Reshaping a nanobody against a CSD domain-containing protein

A histidine on a short loop was the landmark of the site on this target, a CSD domain-containing protein, and all three CDRs of the starting nanobody reached it. Beside it lay strands bearing two tryptophans, a methionine and a phenylalanine, and a short helix.

Target sequence: MHNRLLGTVKWFHEDHGMGVISSDEEEVDYFVTQLAIIEGGQGSLQEGERVSFEPVIEGVACWAFNVIREQP

Starting nanobody: QVQLVESGGGVVQPGRSLRLSCAASGSIIYIAEMGWYRQAPGKQRELVASIKPALGIINYADSVKGRFTISRDNSKNTMYLQMNSLKPEDTAVYYCYADILRRRSGGGYEIEHYWGQGTQVTVSS

All structures and binding effects here were computed, and none was measured in a lab. Numbering is sequential along each chain, with no antibody scheme applied. Each variant was made from the working design, meaning the best nanobody up to that point, and compared with it.

1. The first variant combined Y30->G in CDR1 with P53->R in CDR2. Y30 had rested against the target's M18 and W63, while P53 only grazed its L35. Predicted binding was weaker than in the starting design, which was kept. The complex could not be modelled reliably. Losing an aromatic ring and replacing a rigid proline were both plausible causes.

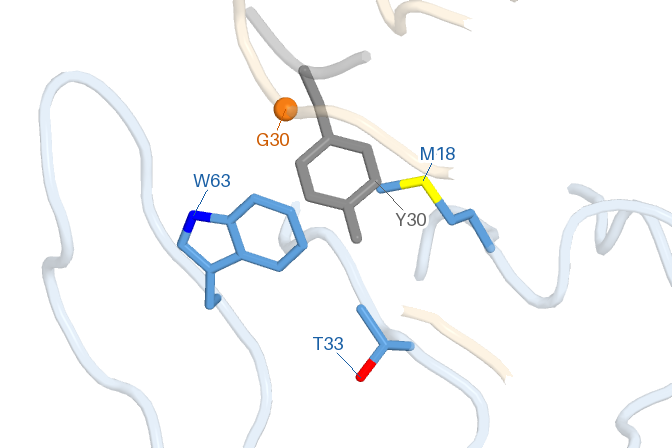
Y30->G near the target's M18, T33 and W63, with the old side chain in gray, the new one in orange and target residues in blue. The close-ups each come from a single predicted structure, whose polar contacts are dashed; the text goes by what most predictions agree on, which may be fewer bonds.

2. A54->G and L55->K changed neighbors in CDR2. A54 had touched the target's T33, and L55 its H16, G17 and Q34. Modelled binding strength seemed higher, and this became the working design. G54 made backbone-to-backbone hydrogen bonds with the target's Q34 and L35, while K55 kept the leucine's contacts and hydrogen-bonded to the backbone of E14. The nanobody's Y109 also gained packing on the target's W11 and a hydrogen bond to D29. Glycine probably let the loop approach the helix, and lysine offered a greasy stem with a polar tip, but their shares could not be separated.

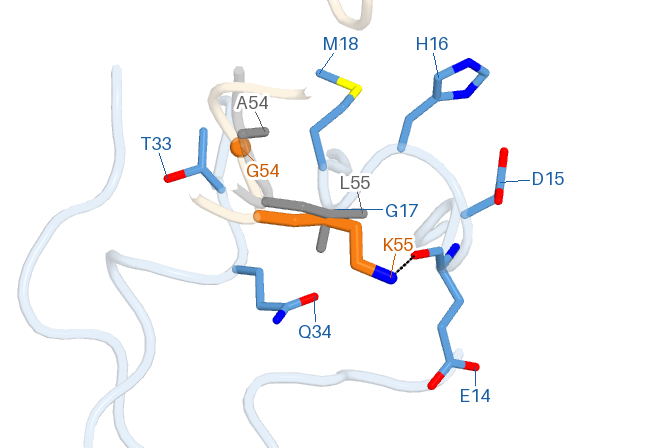
A54->G and L55->K beside target residues E14 to M18, T33 and Q34.

3. L101->S altered a CDR3 leucine that now sat against the target's M18 and F31. When it was introduced, predicted binding declined, so the leucine stayed. Serine made no lasting contact, and the nanobody's Y109 lost its hold on the target's V20 and its hydrogen bond to D29. A small polar side chain presumably left this hydrophobic patch uncovered.

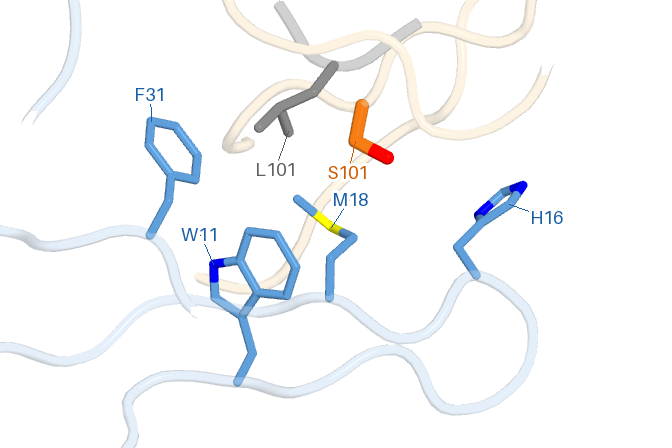
L101->S with the target's W11, H16, M18 and F31.

4. P53->Q replaced only the CDR2 proline that brushed the target's L35. Compared with the working design, its modelled binding was judged far worse, and it was dropped. No dependable binding position emerged. So faint a contact did not explain the loss; more likely, proline held the loop in a useful shape, which would also fit the first variant.

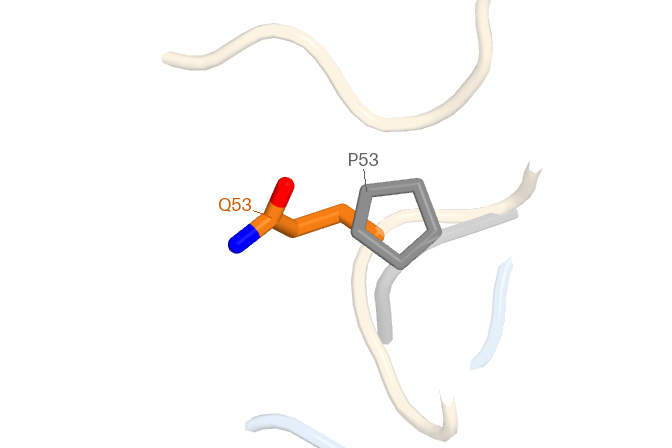
P53->Q laid onto the earlier design's pose, with no target residue close enough to draw.

5. Y30->W in CDR1 came with G56->R in CDR2. Y30 had covered the target's M18 and W63, and G56 had hardly reached L35. In the prediction, the pair appeared to compromise binding and was discarded. W30 kept the tyrosine's contacts and added the target's T33, and R56 leaned on L35. However, G54 lost its backbone bond to L35, and Y109 came away from the target's W11 and V20. The larger side chains may have shifted the fit at a greater cost than their new contacts repaid.

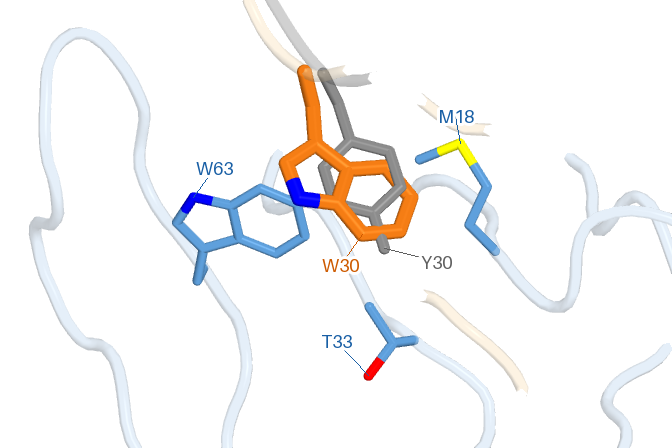
Y30->W with the target's M18, T33 and W63.

6. A32->S in CDR1 was paired with L101->F in CDR3. The alanine had touched the target's H16, and the leucine its M18 and F31. The computed verdict was probably a worse binder, so neither was kept. S32 hydrogen-bonded to H16 and F101 added contact with the target's W11, but the nanobody's D99 lost its own hydrogen bond to H16. Serine may merely have displaced a better partner, or phenylalanine may have fitted less well.

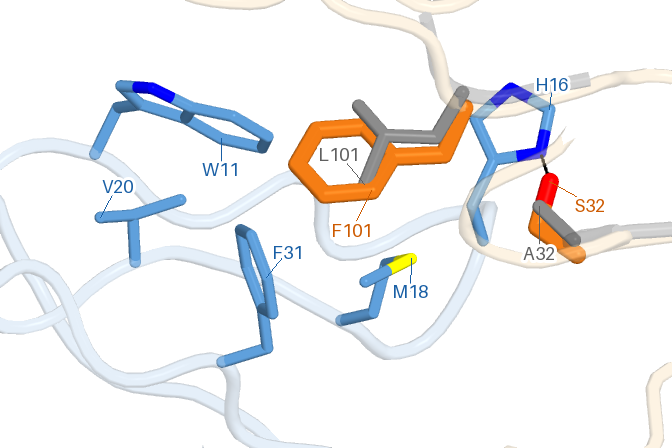
A32->S and L101->F among the target's W11, H16, M18, V20 and F31.

7. I111->L swapped isomers in CDR3, where isoleucine had lain against the target's H13 and H16. In this variant, the predicted bond with the target was weaker, and I111 stayed. Leucine reached only H16, and Y109 lost its contact with the target's V20 and its hydrogen bond to D29. With size and hydrophobicity essentially unchanged, the position of the branch probably mattered.

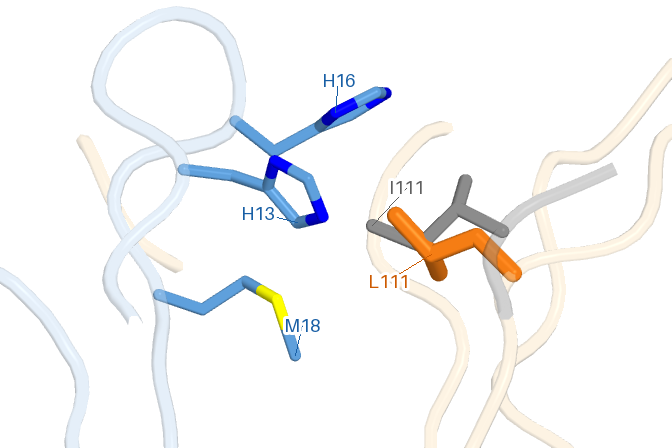
I111->L beside the target's H13, H16 and M18.

8. E33->Y changed a CDR1 glutamate that had originally hydrogen-bonded to the target's H16 but by now only skimmed it. Predicted binding strength seemed lower than for the working design, which stood. Tyrosine made equally little contact, and the nanobody's I111 slipped off the target's H13. The ring may have disturbed neighboring loops, though the contacts offered little explanation.

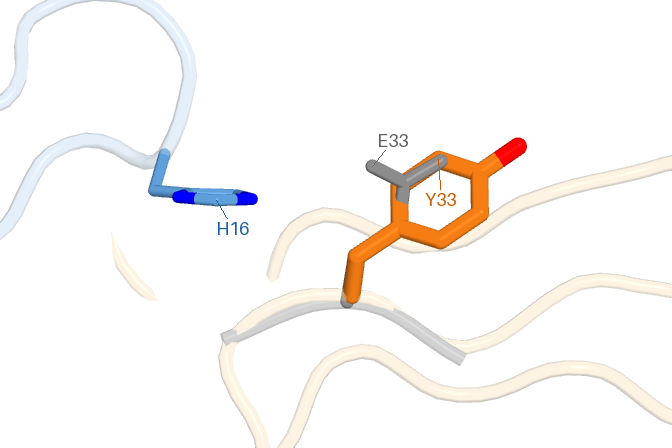
E33->Y near the target's H16.

9. Y109->H shrank a CDR3 ring that had touched the target's W11, V20, D29 and F31 and hydrogen-bonded to D29. With histidine in place, predicted binding improved, and the mutation was carried forward. H109 retained the packing on D29 and F31 and the bond to D29, and added a backbone hydrogen bond to W11. The nanobody's I111 also reached the target's W11 and M18. The smaller polar ring probably let CDR3 settle more snugly while still suiting the nearby aspartate.

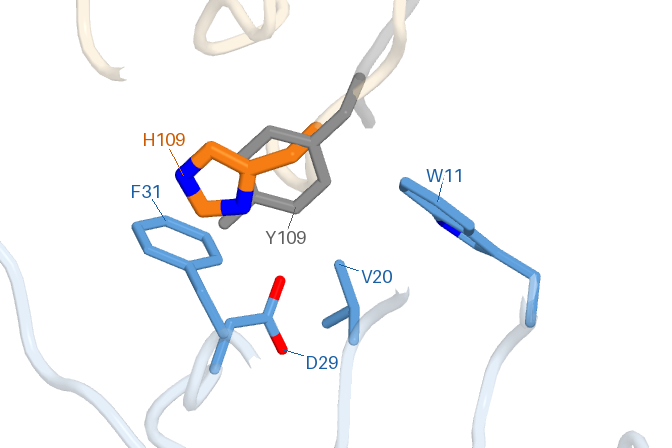
Y109->H with the target's W11, V20, D29 and F31.

10. A32->V in CDR1 accompanied K52->N in CDR2. A32 now touched the target's H16 and M18, and K52 hydrogen-bonded to the backbone of D15. Set against the working design, this variant was judged better in predicted binding and took its place. V32 kept both contacts, N52 bonded to the backbone of the target's H16, and K55 picked up the backbone of D15, although I111 lost H13. Valine may have filled the space more fully, and the shorter asparagine may have made room for K55; neither was tested alone.

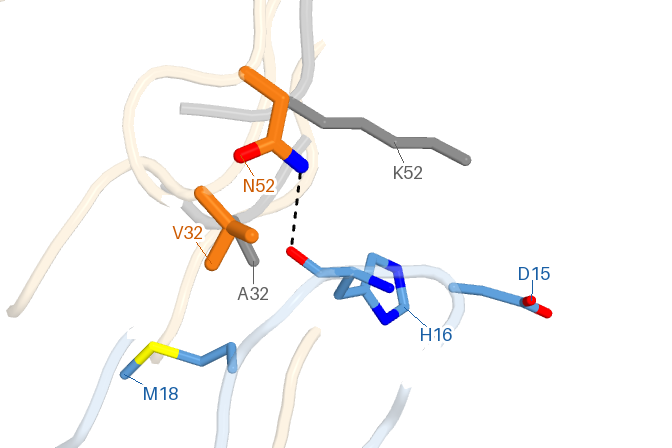
A32->V and K52->N with the target's D15, H16 and M18.

11. N52->Q in CDR2 was combined with L101->E in CDR3. N52 had bonded to the backbone of the target's H16, and L101 had covered its M18 and F31. By the calculation, the pair appeared to compromise binding severely, and it was set aside. No trustworthy complex was found. A charge on the hydrophobic patch was a likely cause, but glutamine's extra length could also have spoiled the hydrogen bond.

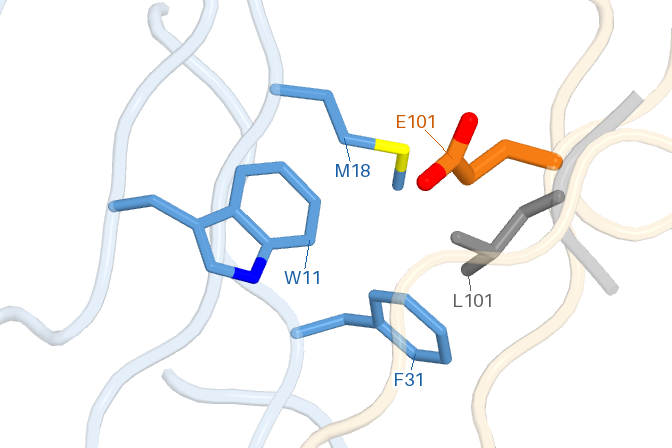
L101->E near the target's W11, M18 and F31.

12. G54->S in CDR2 was tried with L101->K in CDR3. The glycine had made backbone bonds to the target's Q34 and L35, and the leucine had touched M18 and F31. The prediction pointed to a much worse binder, leaving the working design unchanged. Its position on the target was again uncertain. Lysine may have suited the greasy patch no better than glutamate, and serine may have crowded the helix.

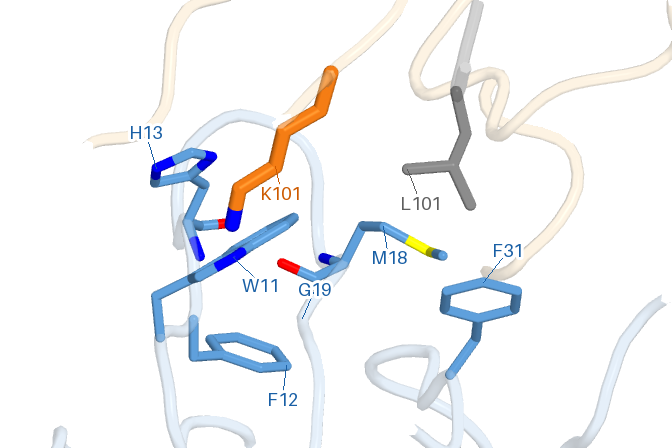
L101->K laid onto the earlier design's pose, near the target's W11, M18 and F31.

13. N52->H and G54->V both altered CDR2 residues that hydrogen-bonded to the target's backbone, at H16 and at Q34 and L35 respectively. In this variant, the modelled bond with the target was far weaker, so both were rejected. H52 merely touched H16, and V54 pressed on the target's G17, T33 and Q34. K55 traded its bond to the D15 backbone for one to Q34, and I111 lost the target's M18, though H109 showed its backbone bond to W11 again. Added bulk apparently replaced well-aligned hydrogen bonds with less useful packing.

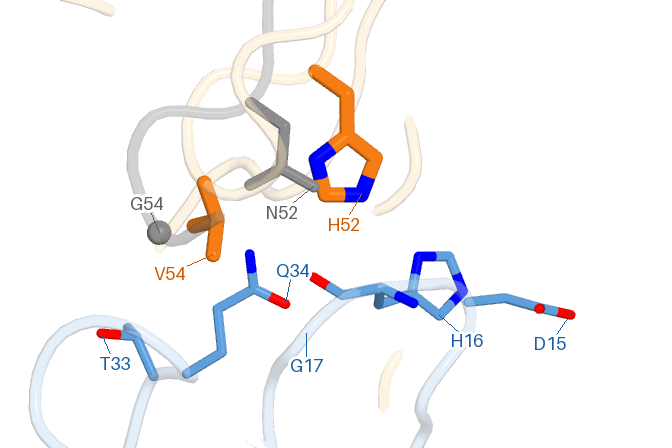
N52->H and G54->V against the target's D15, H16, G17, T33 and Q34.

14. I29->H in CDR1 joined K55->Y in CDR2. I29 had touched the target's F31, while K55 had bonded to the D15 backbone and lain along H16, G17 and Q34. Predicted binding strength seemed far lower, and neither mutation was retained. The modelling gave no clear placement. Either a more polar neighbor for F31 or a stiff ring in place of the flexible lysine could have been responsible.

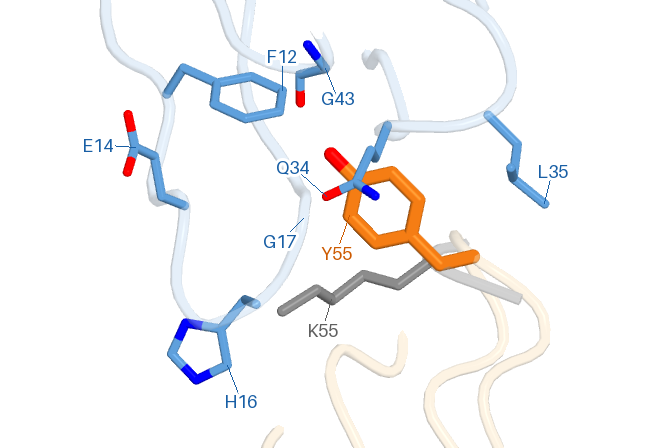
K55->Y laid onto the earlier design's pose, near the target's E14, H16, G17, Q34 and L35.

15. H113->N changed a CDR3 residue with no persistent target contact. When it was introduced, predicted binding held about steady, and the working design kept its histidine. Asparagine made no lasting contact either, suggesting that this position lay outside the interface.

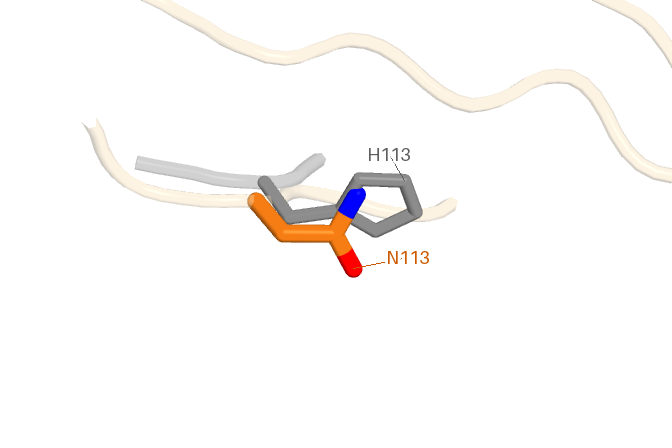
H113->N, with no target residue close enough to draw.

16. K55->L and H109->Y restored the starting residues at a CDR2 and a CDR3 position. K55 had bonded to the target's D15 backbone and touched H16, G17 and Q34, while H109 sat against D29 and F31. Measured against the working design in the model, binding was judged far worse, so both reversions were dropped. L55 and Y109 kept that packing, but leucine could not make the hydrogen bond. G54 also lost its bond to the target's Q34, D99 left H16 and I111 left W11. The lysine's tip and the smaller ring had probably helped seat their loops.

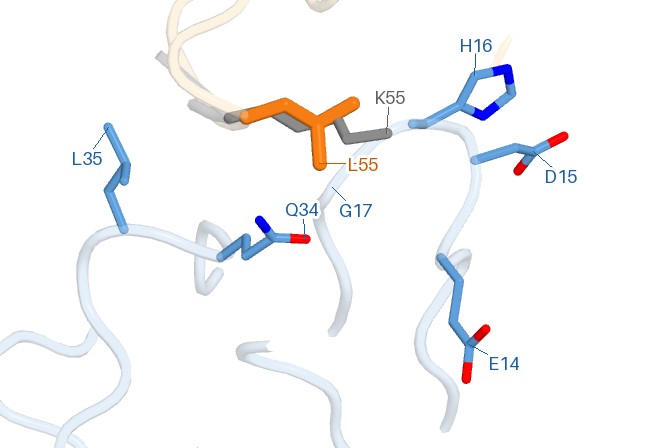
K55->L beside target residues E14 to G17, Q34 and L35.

17. V32->N in CDR1 was combined with K55->Y in CDR2. V32 had touched the target's H16 and M18, and K55 had stretched along its loop to the D15 backbone. In the computed complex, the pair appeared to compromise binding heavily and was not adopted. N32 bonded to the H16 backbone and still touched M18, and the nanobody's H113 reached H16, but Y55 touched only the target's L35. N52 and G54 lost their hydrogen bonds to the target's backbone. Tyrosine may have pried CDR2 away, or N32 may have competed with N52.

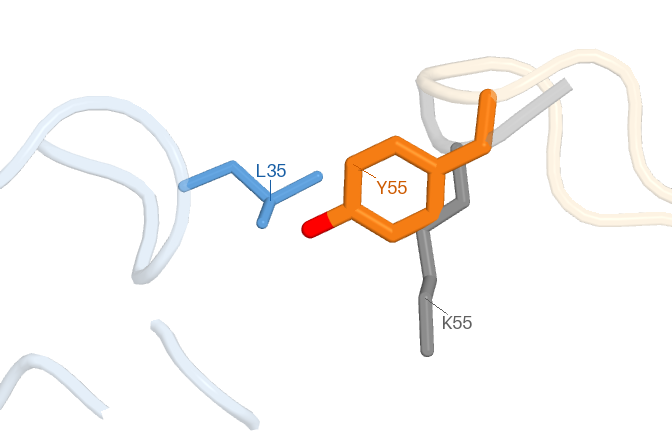
K55->Y near the target's L35, with the old nanobody laid onto the new pose.

The best design overall came from variant 10 and carried A32->V, K52->N, A54->G, L55->K and Y109->H. Its predicted binding was far better than that of the start, with moderate confidence in the modelled interface.

Final nanobody: QVQLVESGGGVVQPGRSLRLSCAASGSIIYIVEMGWYRQAPGKQRELVASINPGKGIINYADSVKGRFTISRDNSKNTMYLQMNSLKPEDTAVYYCYADILRRRSGGGHEIEHYWGQGTQVTVSS

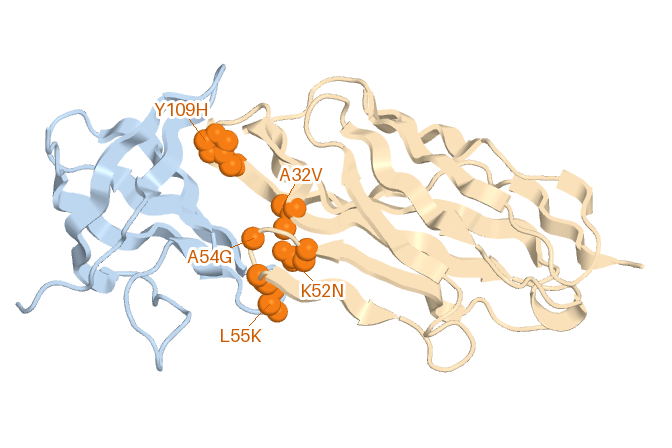
The whole final complex, with the target in pale blue, the nanobody in pale orange and side chains that differ from the start as orange spheres.

The predictions favored a CDR2 that hydrogen-bonded to the target's backbone: a short amide at N52 for H16, no side chain at G54 for Q34 and L35, and a long, flexible donor at K55 for D15. These residues came from paired mutations, so their individual worth remained an inference. P53 was best left alone, probably for loop shape.

On the target's strands, the predictions favored well-fitted hydrophobic cover. The nanobody's I29 and L101 lay on F31, Y30 on M18, T33 and W63, and V32, L101 and I111 around M18, with I111 also reaching W11. The target's H16 was further enclosed by V32, D99 and I111. Single mutations supported leucine over serine at 101, isoleucine over leucine at 111, and histidine over tyrosine at 109, beside the target's D29 and F31.

The modelling argued against polar or charged residues at 101, tyrosine at 33 or 55, and extra bulk at 52, 54 or 56, though much of that evidence came from pairs. New contacts often accompanied weaker predicted binding when they cost existing hydrogen bonds, especially those between CDR2 and the target's backbone.